The target was the Helicase associated domain-containing protein from Arthrobacter.

Target sequence: MTGVLTHDVPGQDTTSEGEWGPATSREEWLLMYQRGLSLRQISRLCRVKYEKVRLHIRTRERHDPTLAGRRLLLHDQPALPPKDWQQSPARPSWDDRYTELQELMERVGRFPQQLSEDMAERRLYKWVRWQRTRHLHGRLTEDQTARLDRLGNWQGATLGDRETHWRTIHAQLLEFIADTGRMPHRETPDATALEATLDVWIQTQRAKARAGKLTPIRRETLDQTIPGWNTRASLRSG

Starting minibinder: DDDDEEMLRETRRGFRGQLRKLIRAVRRGRLTPEQARAVARYLIRELVRVGVTLRIIAFVIRAYRAFRRVLRRIARR

Structure prediction before any mutation:
Amino acid sequence: MTGVLTHDVPGQDTTSEGEWGPATSREEWLLMYQRGLSLRQISRLCRVKYEKVRLHIRTRERHDPTLAGRRLLLHDQPALPPKDWQQSPARPSWDDRYTELQELMERVGRFPQQLSEDMAERRLYKWVRWQRTRHLHGRLTEDQTARLDRLGNWQGATLGDRETHWRTIHAQLLEFIADTGRMPHRETPDATALEATLDVWIQTQRAKARAGKLTPIRRETLDQTIPGWNTRASLRSG
Amino acid sequence: DDDDEEMLRETRRGFRGQLRKLIRAVRRGRLTPEQARAVARYLIRELVRVGVTLRIIAFVIRAYRAFRRVLRRIARR
Repeated sequence: MTGVLTHDVPGQDTTSEGEWGPATSREEWLLMYQRGLSLRQISRLCRVKYEKVRLHIRTRERHDPTLAGRRLLLHDQPALPPKDWQQSPARPSWDDRYTELQELMERVGRFPQQLSEDMAERRLYKWVRWQRTRHLHGRLTEDQTARLDRLGNWQGATLGDRETHWRTIHAQLLEFIADTGRMPHRETPDATALEATLDVWIQTQRAKARAGKLTPIRRETLDQTIPGWNTRASLRSG
Repeated sequence: DDDDEEMLRETRRGFRGQLRKLIRAVRRGRLTPEQARAVARYLIRELVRVGVTLRIIAFVIRAYRAFRRVLRRIARR
């Protein structure tokens, strides 16, 4: 009941309880902008004053330093190569894989799973993961994206919450090491909350390793990305 | 597996291309070095979220280190 109607268009019903409520929220304005729409286009489509949209977007850009660059990357992406230019004659086409995925989903009612006993299902799992990566890099056509969208939430079918969390902290630790050239140490006088969290996290991995409770995959990941993470030299200083 | 290797090559090319675009944007004054770093970290976290392989994670971190060195050279000017 408390929504603010933003319509200044003549002939519009401006009641706070209009039959729609806002057709769009400020989050939807941001989504449109990040997808490449101009402030003027958003203003027209949402029937909101230009200055209101602009102020909101500028405020969001001030608080999130990634927004301008992410939009820039979207608009500066290269054109996709012609379909037949790079294809191997032996490789299934995108359309062939999409059809396989569609048929699987009709049979089982879900997206493919990584740990399926069916080799064809495991292959489709990898293929869907690959489409997510291609989407991130702007390499899917609008038609390909729309077709995947019609199958369901193909972008949300990822690792479990626990694994996603582990990999997120791991990536944050790698970023910290790349940024600072050292391991985190929570007792450093100016340690941020992030540095303290990363220190606790790596200490936990070391403790799990000593107890035989660190999975082989996670141990291998740490071995490959942080050489010496579990040695006395790495434990001495930040 | 042919699909795994093609995914690896395509992902490497895509991420490296995005980093080059960010460097160009910083050189042209369209982004600050801090903004470009923030975007690069965002892209790494998105690759983690979508579940890419450990080989890809190792690559993107190495590329990020090189990217950071270039940004520091630009900021020095």

Every structure and every effect on binding described here was computed, not measured.

The first mutant changed the binder's R to I at position 45 and R to V at position 65. So altered, it was predicted to bind less readily than the starting design, which remained our reference. R45, in helix 2, had formed a salt bridge with target E175, while R65, in helix 3, had rested against target A178. The mutant could not be placed reliably; losing the charge pair was one plausible cause.

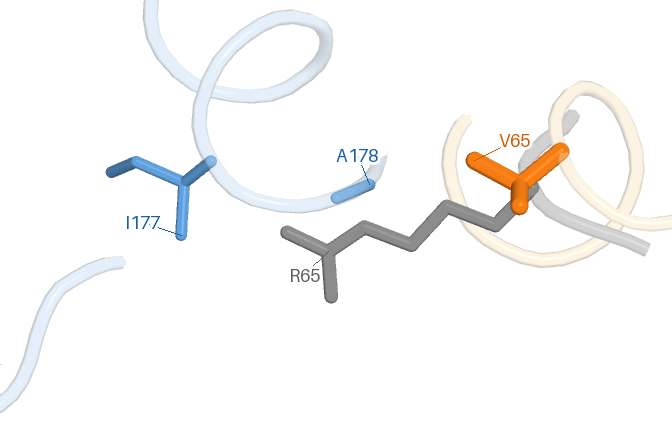
R to V at position 65 near target I177 and A178, with the old side chain gray, the new one orange and target residues blue. Here and below, any dashes link polar atoms that lie close in one sampled model; the discussion ignores those that don't recur across predictions.

Swapping E to I at position 10 and Y to W at position 42 left a weaker predicted binder, and the reference stayed. In helix 1, E10 had hydrogen-bonded to target W130 and paired with target R134; in helix 2, Y42 had hydrogen-bonded to target R70. No dependable arrangement emerged, but isoleucine could offer neither of glutamate's polar interactions, and tryptophan lacked tyrosine's hydroxyl.

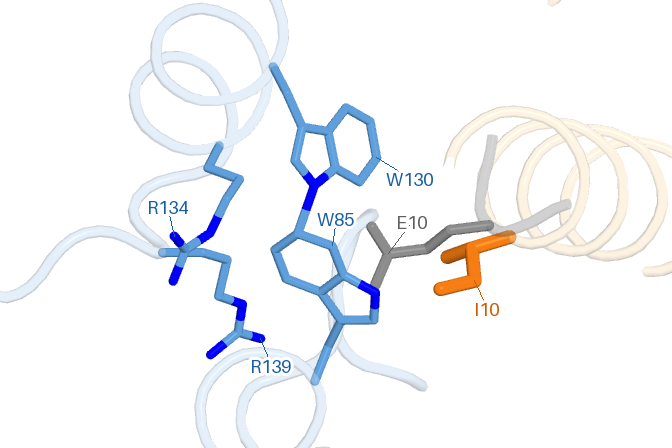
E to I at position 10, with target W130, R134 and R139.

Changing K to R at position 21 and L to Y at position 47 made the design bind better in the prediction. In helix 1, K21 had touched target L73 and D76, hydrogen-bonding to the latter's backbone. Arginine added a bond to the target's L73 backbone and reached its Q77 and P78. In helix 2, tyrosine kept leucine's contact with target L136 and added target T133. Either larger side chain might have helped, and both entered the reference.

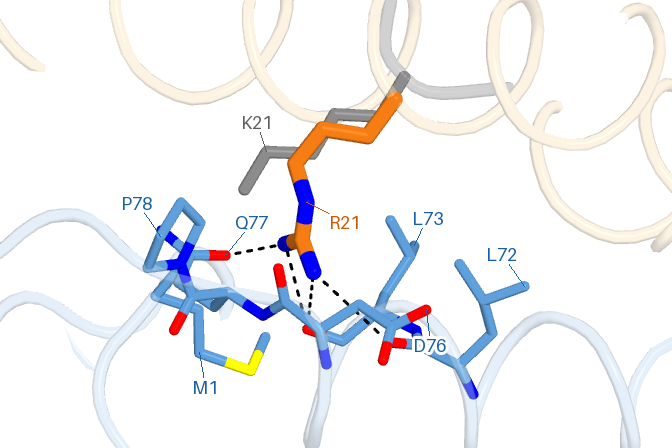
K to R at position 21, with target L73, D76, Q77 and P78.

Between the reference and a mutant with G to L at position 14 and R to Y at position 45, neither was clearly the better predicted binder. In helix 1, leucine met target L80 and H137, where glycine had only grazed the histidine. Tyrosine replaced the salt bridge to target E175 with a hydrogen bond, while binder E10 lost its bond to target W130. Gains and losses perhaps cancelled, and neither change was kept.

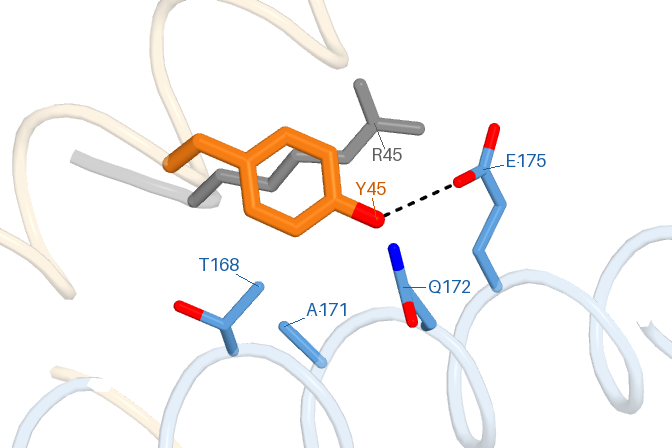
R to Y at position 45, with target A171, Q172 and E175.

For Q to V at position 18 and L to I at position 54, binding was expected to be weaker than the reference's. Valine, in helix 1, retained target H137 and added L73; isoleucine, in helix 3, retained target T221 and added Q224. These contacts did not explain the decline. The pair was dropped.

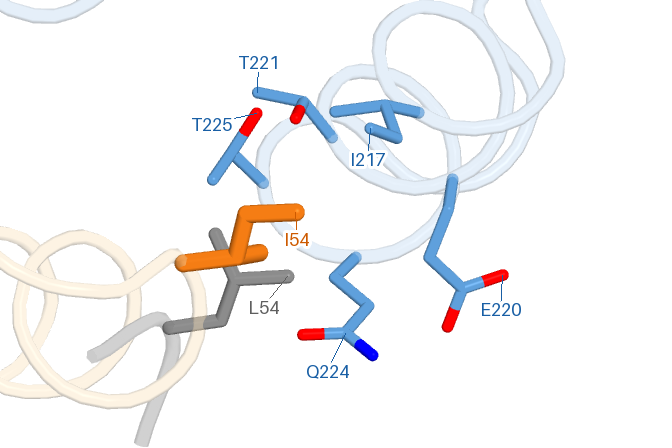
L to I at position 54, with target T221 and Q224.

Next came E to K at position 10 and Y to Q at position 47. The computed verdict was strongly destabilizing for binding, and the mutant, lacking a trustworthy placement, was discarded. Lysine put a positive charge where glutamate had paired with target R134, and glutamine removed the ring lying against target T133 and L136. Either could have been costly.

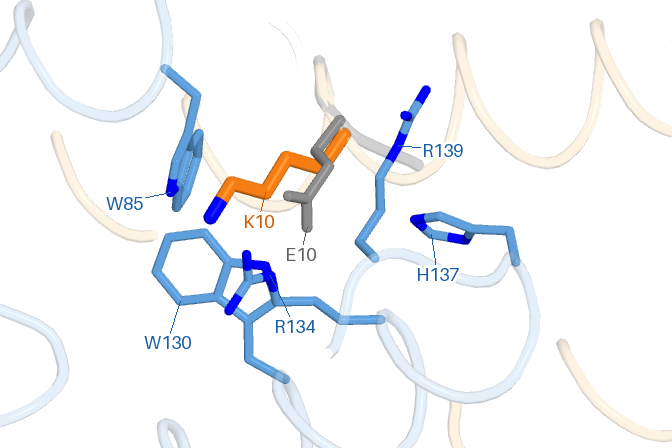
E to K at position 10, overlaid on the reference's pose, with target W130, R134 and R139.

Carrying M to E at position 7 and V to I at position 48, the binder was predicted to engage the target more readily. In helix 1, glutamate preserved methionine's contact with target W130 and added a salt bridge to target R129, plausibly suiting this basic patch. In helix 2, isoleucine stayed against target R167, though valine's backbone hydrogen bond to it and contact with target A171 disappeared. This mutant became the reference.

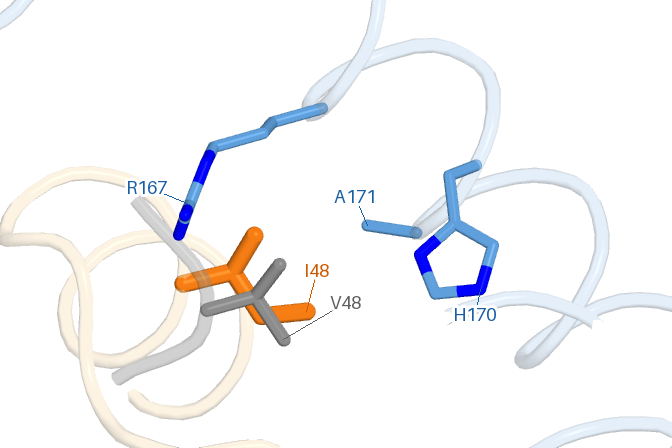
V to I at position 48, with target R167, H170 and A171.

Exchanging E to D at position 7 and Y to V at position 47 produced a far weaker predicted binder, with no reliable position on the target. Aspartate kept the charge but may have been too short to span target R129 and W130. Valine probably could not cover target T133, L136 and H137 as tyrosine had. The reference stood.

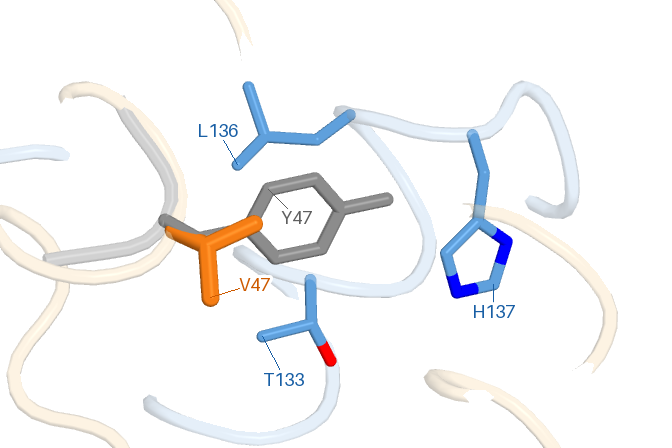
Y to V at position 47, overlaid on the reference's pose, with target T133, L136 and H137.

Changing R to E at position 30 and V to R at position 50 made modelled binding much worse, so neither was retained. Loop residue 30 largely withdrew from target L72. Arginine 50, in helix 2, kept valine's contacts with target R132 and L136 and added a hydrogen bond, but brought positive charge beside a target arginine. Perhaps more tellingly, binder E10 lost its polar links to target W130 and R134.

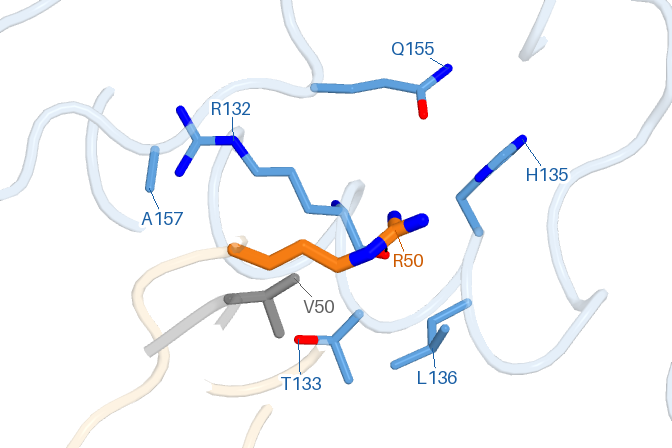
V to R at position 50, with target R132, L136 and Q155.

Comparing the reference with L to M at position 31 and E to L at position 46, the better predicted binder was the reference, by far, and it was kept. The binder's loop residue L31 had nestled against target A68 and G69, and its E46, in helix 2, against target L136. Leucine might have seemed a natural partner for that leucine, but the mutant's placement was too uncertain to reveal what went amiss.

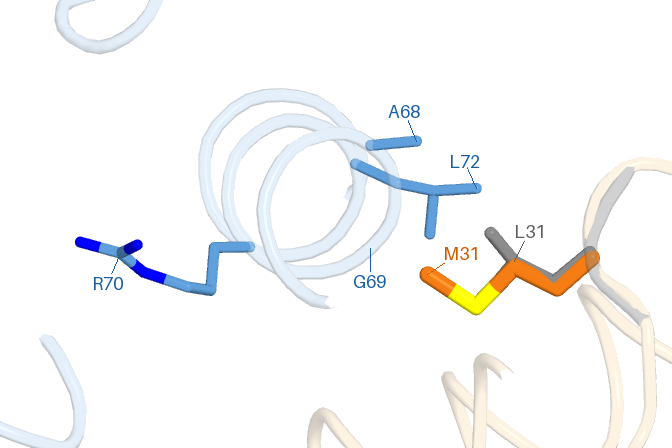
L to M at position 31, overlaid on the reference's pose, with target A68 and G69.

With E to R at position 10 and A to K at position 38, expected binding fell far below the reference's, and the pair was set aside. The binder shifted on the target. Arginine still touched target W130, but lost the bridge to target R134 and sat near target R91, suggesting repulsion. In helix 2, alanine had fitted against target P65, whereas lysine found no lasting partner.

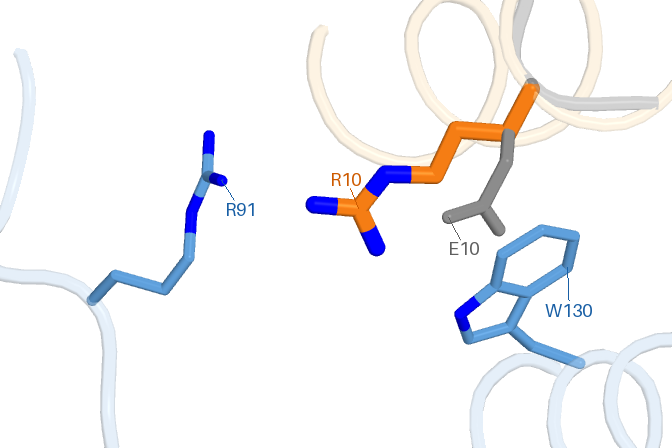
E to R at position 10, with the old binder laid onto the new pose beside target R91 and W130.

Another mutant combined E to G at position 7 with R to K at position 68. The prediction judged it heavily destabilizing for binding, leaving the reference unchanged. Glycine gave up the bridge to target R129 and most contact with target W130, and may also have loosened helix 1. In helix 3, lysine traded arginine's salt bridge with target D179 for a hydrogen bond to the target's A178 backbone.

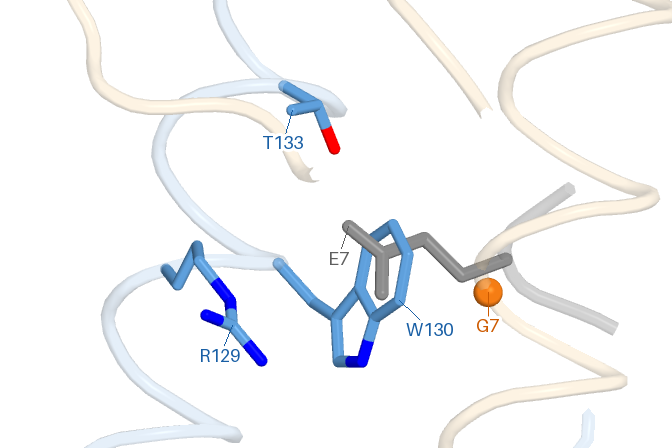
E to G at position 7, with target R129, W130 and T133.

Given R to Y at position 30 and I to P at position 57, the binder was predicted to bind far less readily, and no credible complex emerged. R30 had leaned on target L72, while I57 had no consistent target partner. Proline within helix 3 could have disrupted the fold, although its effect was not separated from tyrosine's. Both were rejected.

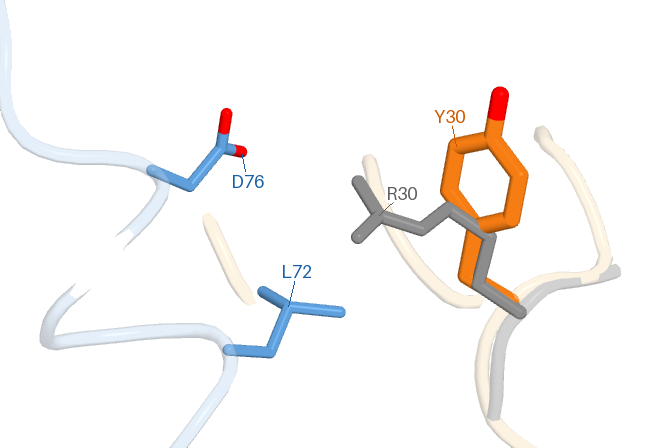
R to Y at position 30, overlaid on the reference's pose, with target L72 and D76.

Swapping R to K at position 41 and R to A at position 68 gave a stronger predicted binder, which became the reference. In helix 2, R41 had only skimmed target E175 and D179; lysine lay against the former and formed a salt bridge with the latter. Alanine surrendered position 68's bridge to that same aspartate, so target D179 effectively changed partners. Binder I61 and Y64 also gained contacts with target A171 and A178, respectively, suggesting a closer fit for helix 3.

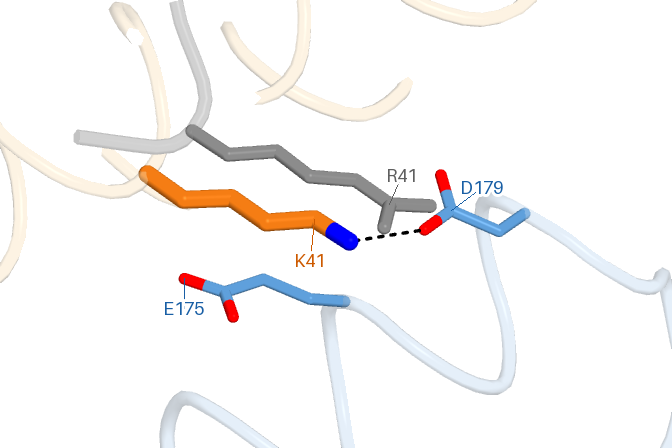
R to K at position 41, with target E175 and D179.

Changing V to H at position 39 and T to E at position 53 made computed binding far worse, and neither was adopted. In helix 2, valine had sat against target T66 and G69; histidine instead met target G69, R70 and L73. The loop glutamate gained a salt bridge to target R129, but binder D4 lost its own to that residue, and binder A25 lost target L72. The new contacts may have displaced more useful ones.

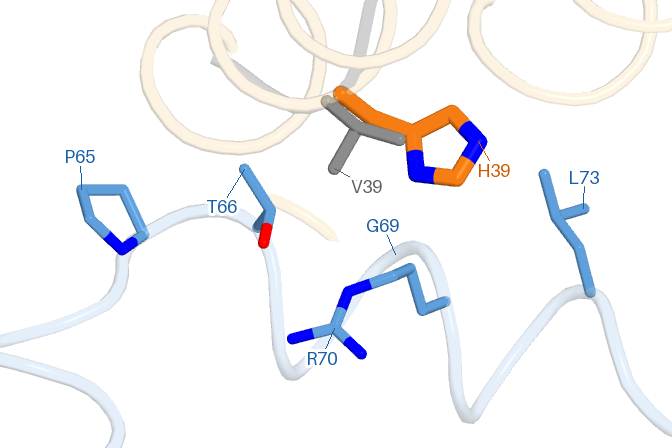
V to H at position 39, with target T66, G69, R70 and L73.

The best design overall therefore carried M to E at position 7, K to R at 21, R to K at 41, L to Y at 47, V to I at 48 and R to A at 68. It was predicted to bind far better than the start, with a confidently modelled interface.

Final sequence: DDDDEEELRETRRGFRGQLRRLIRAVRRGRLTPEQARAVAKYLIREYIRVGVTLRIIAFVIRAYRAFARVLRRIARR

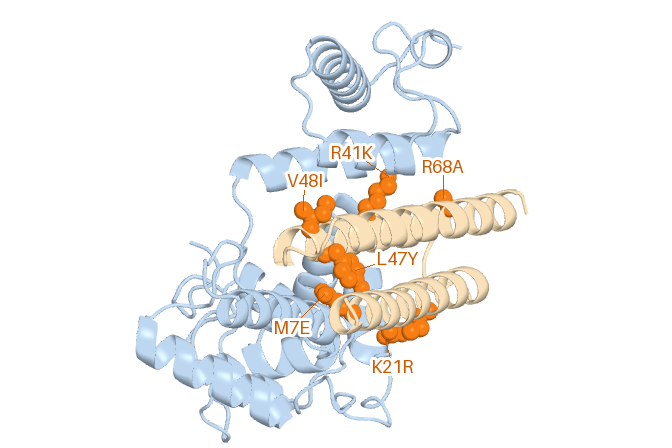
The final complex, with the target pale blue, the binder pale orange and side chains differing from the start as orange spheres.

What did this target want? Because changes came in pairs, individual preferences remained inferences. The predictions favored acidic binder residues at 3, 4, 7 and 10, facing the target's basic patch around W130, with glutamate at 7 and 10. They favored arginine at 21 to reach the target backbone, tyrosine at 47 against target L136 and H137, and compact nonpolar side chains at 38, 39 and 50. Opposite target E175 and D179 they favored positive charge, from binder K41 and R45, supported by packing from binder I48, I61 and Y64.

The predictions argued against positive charge at binder position 10, shortened side chains at 7 or 47, bulkier polar residues at 38, 39 or 50, and proline within helix 3. Extra contacts alone were not enough to improve predicted binding.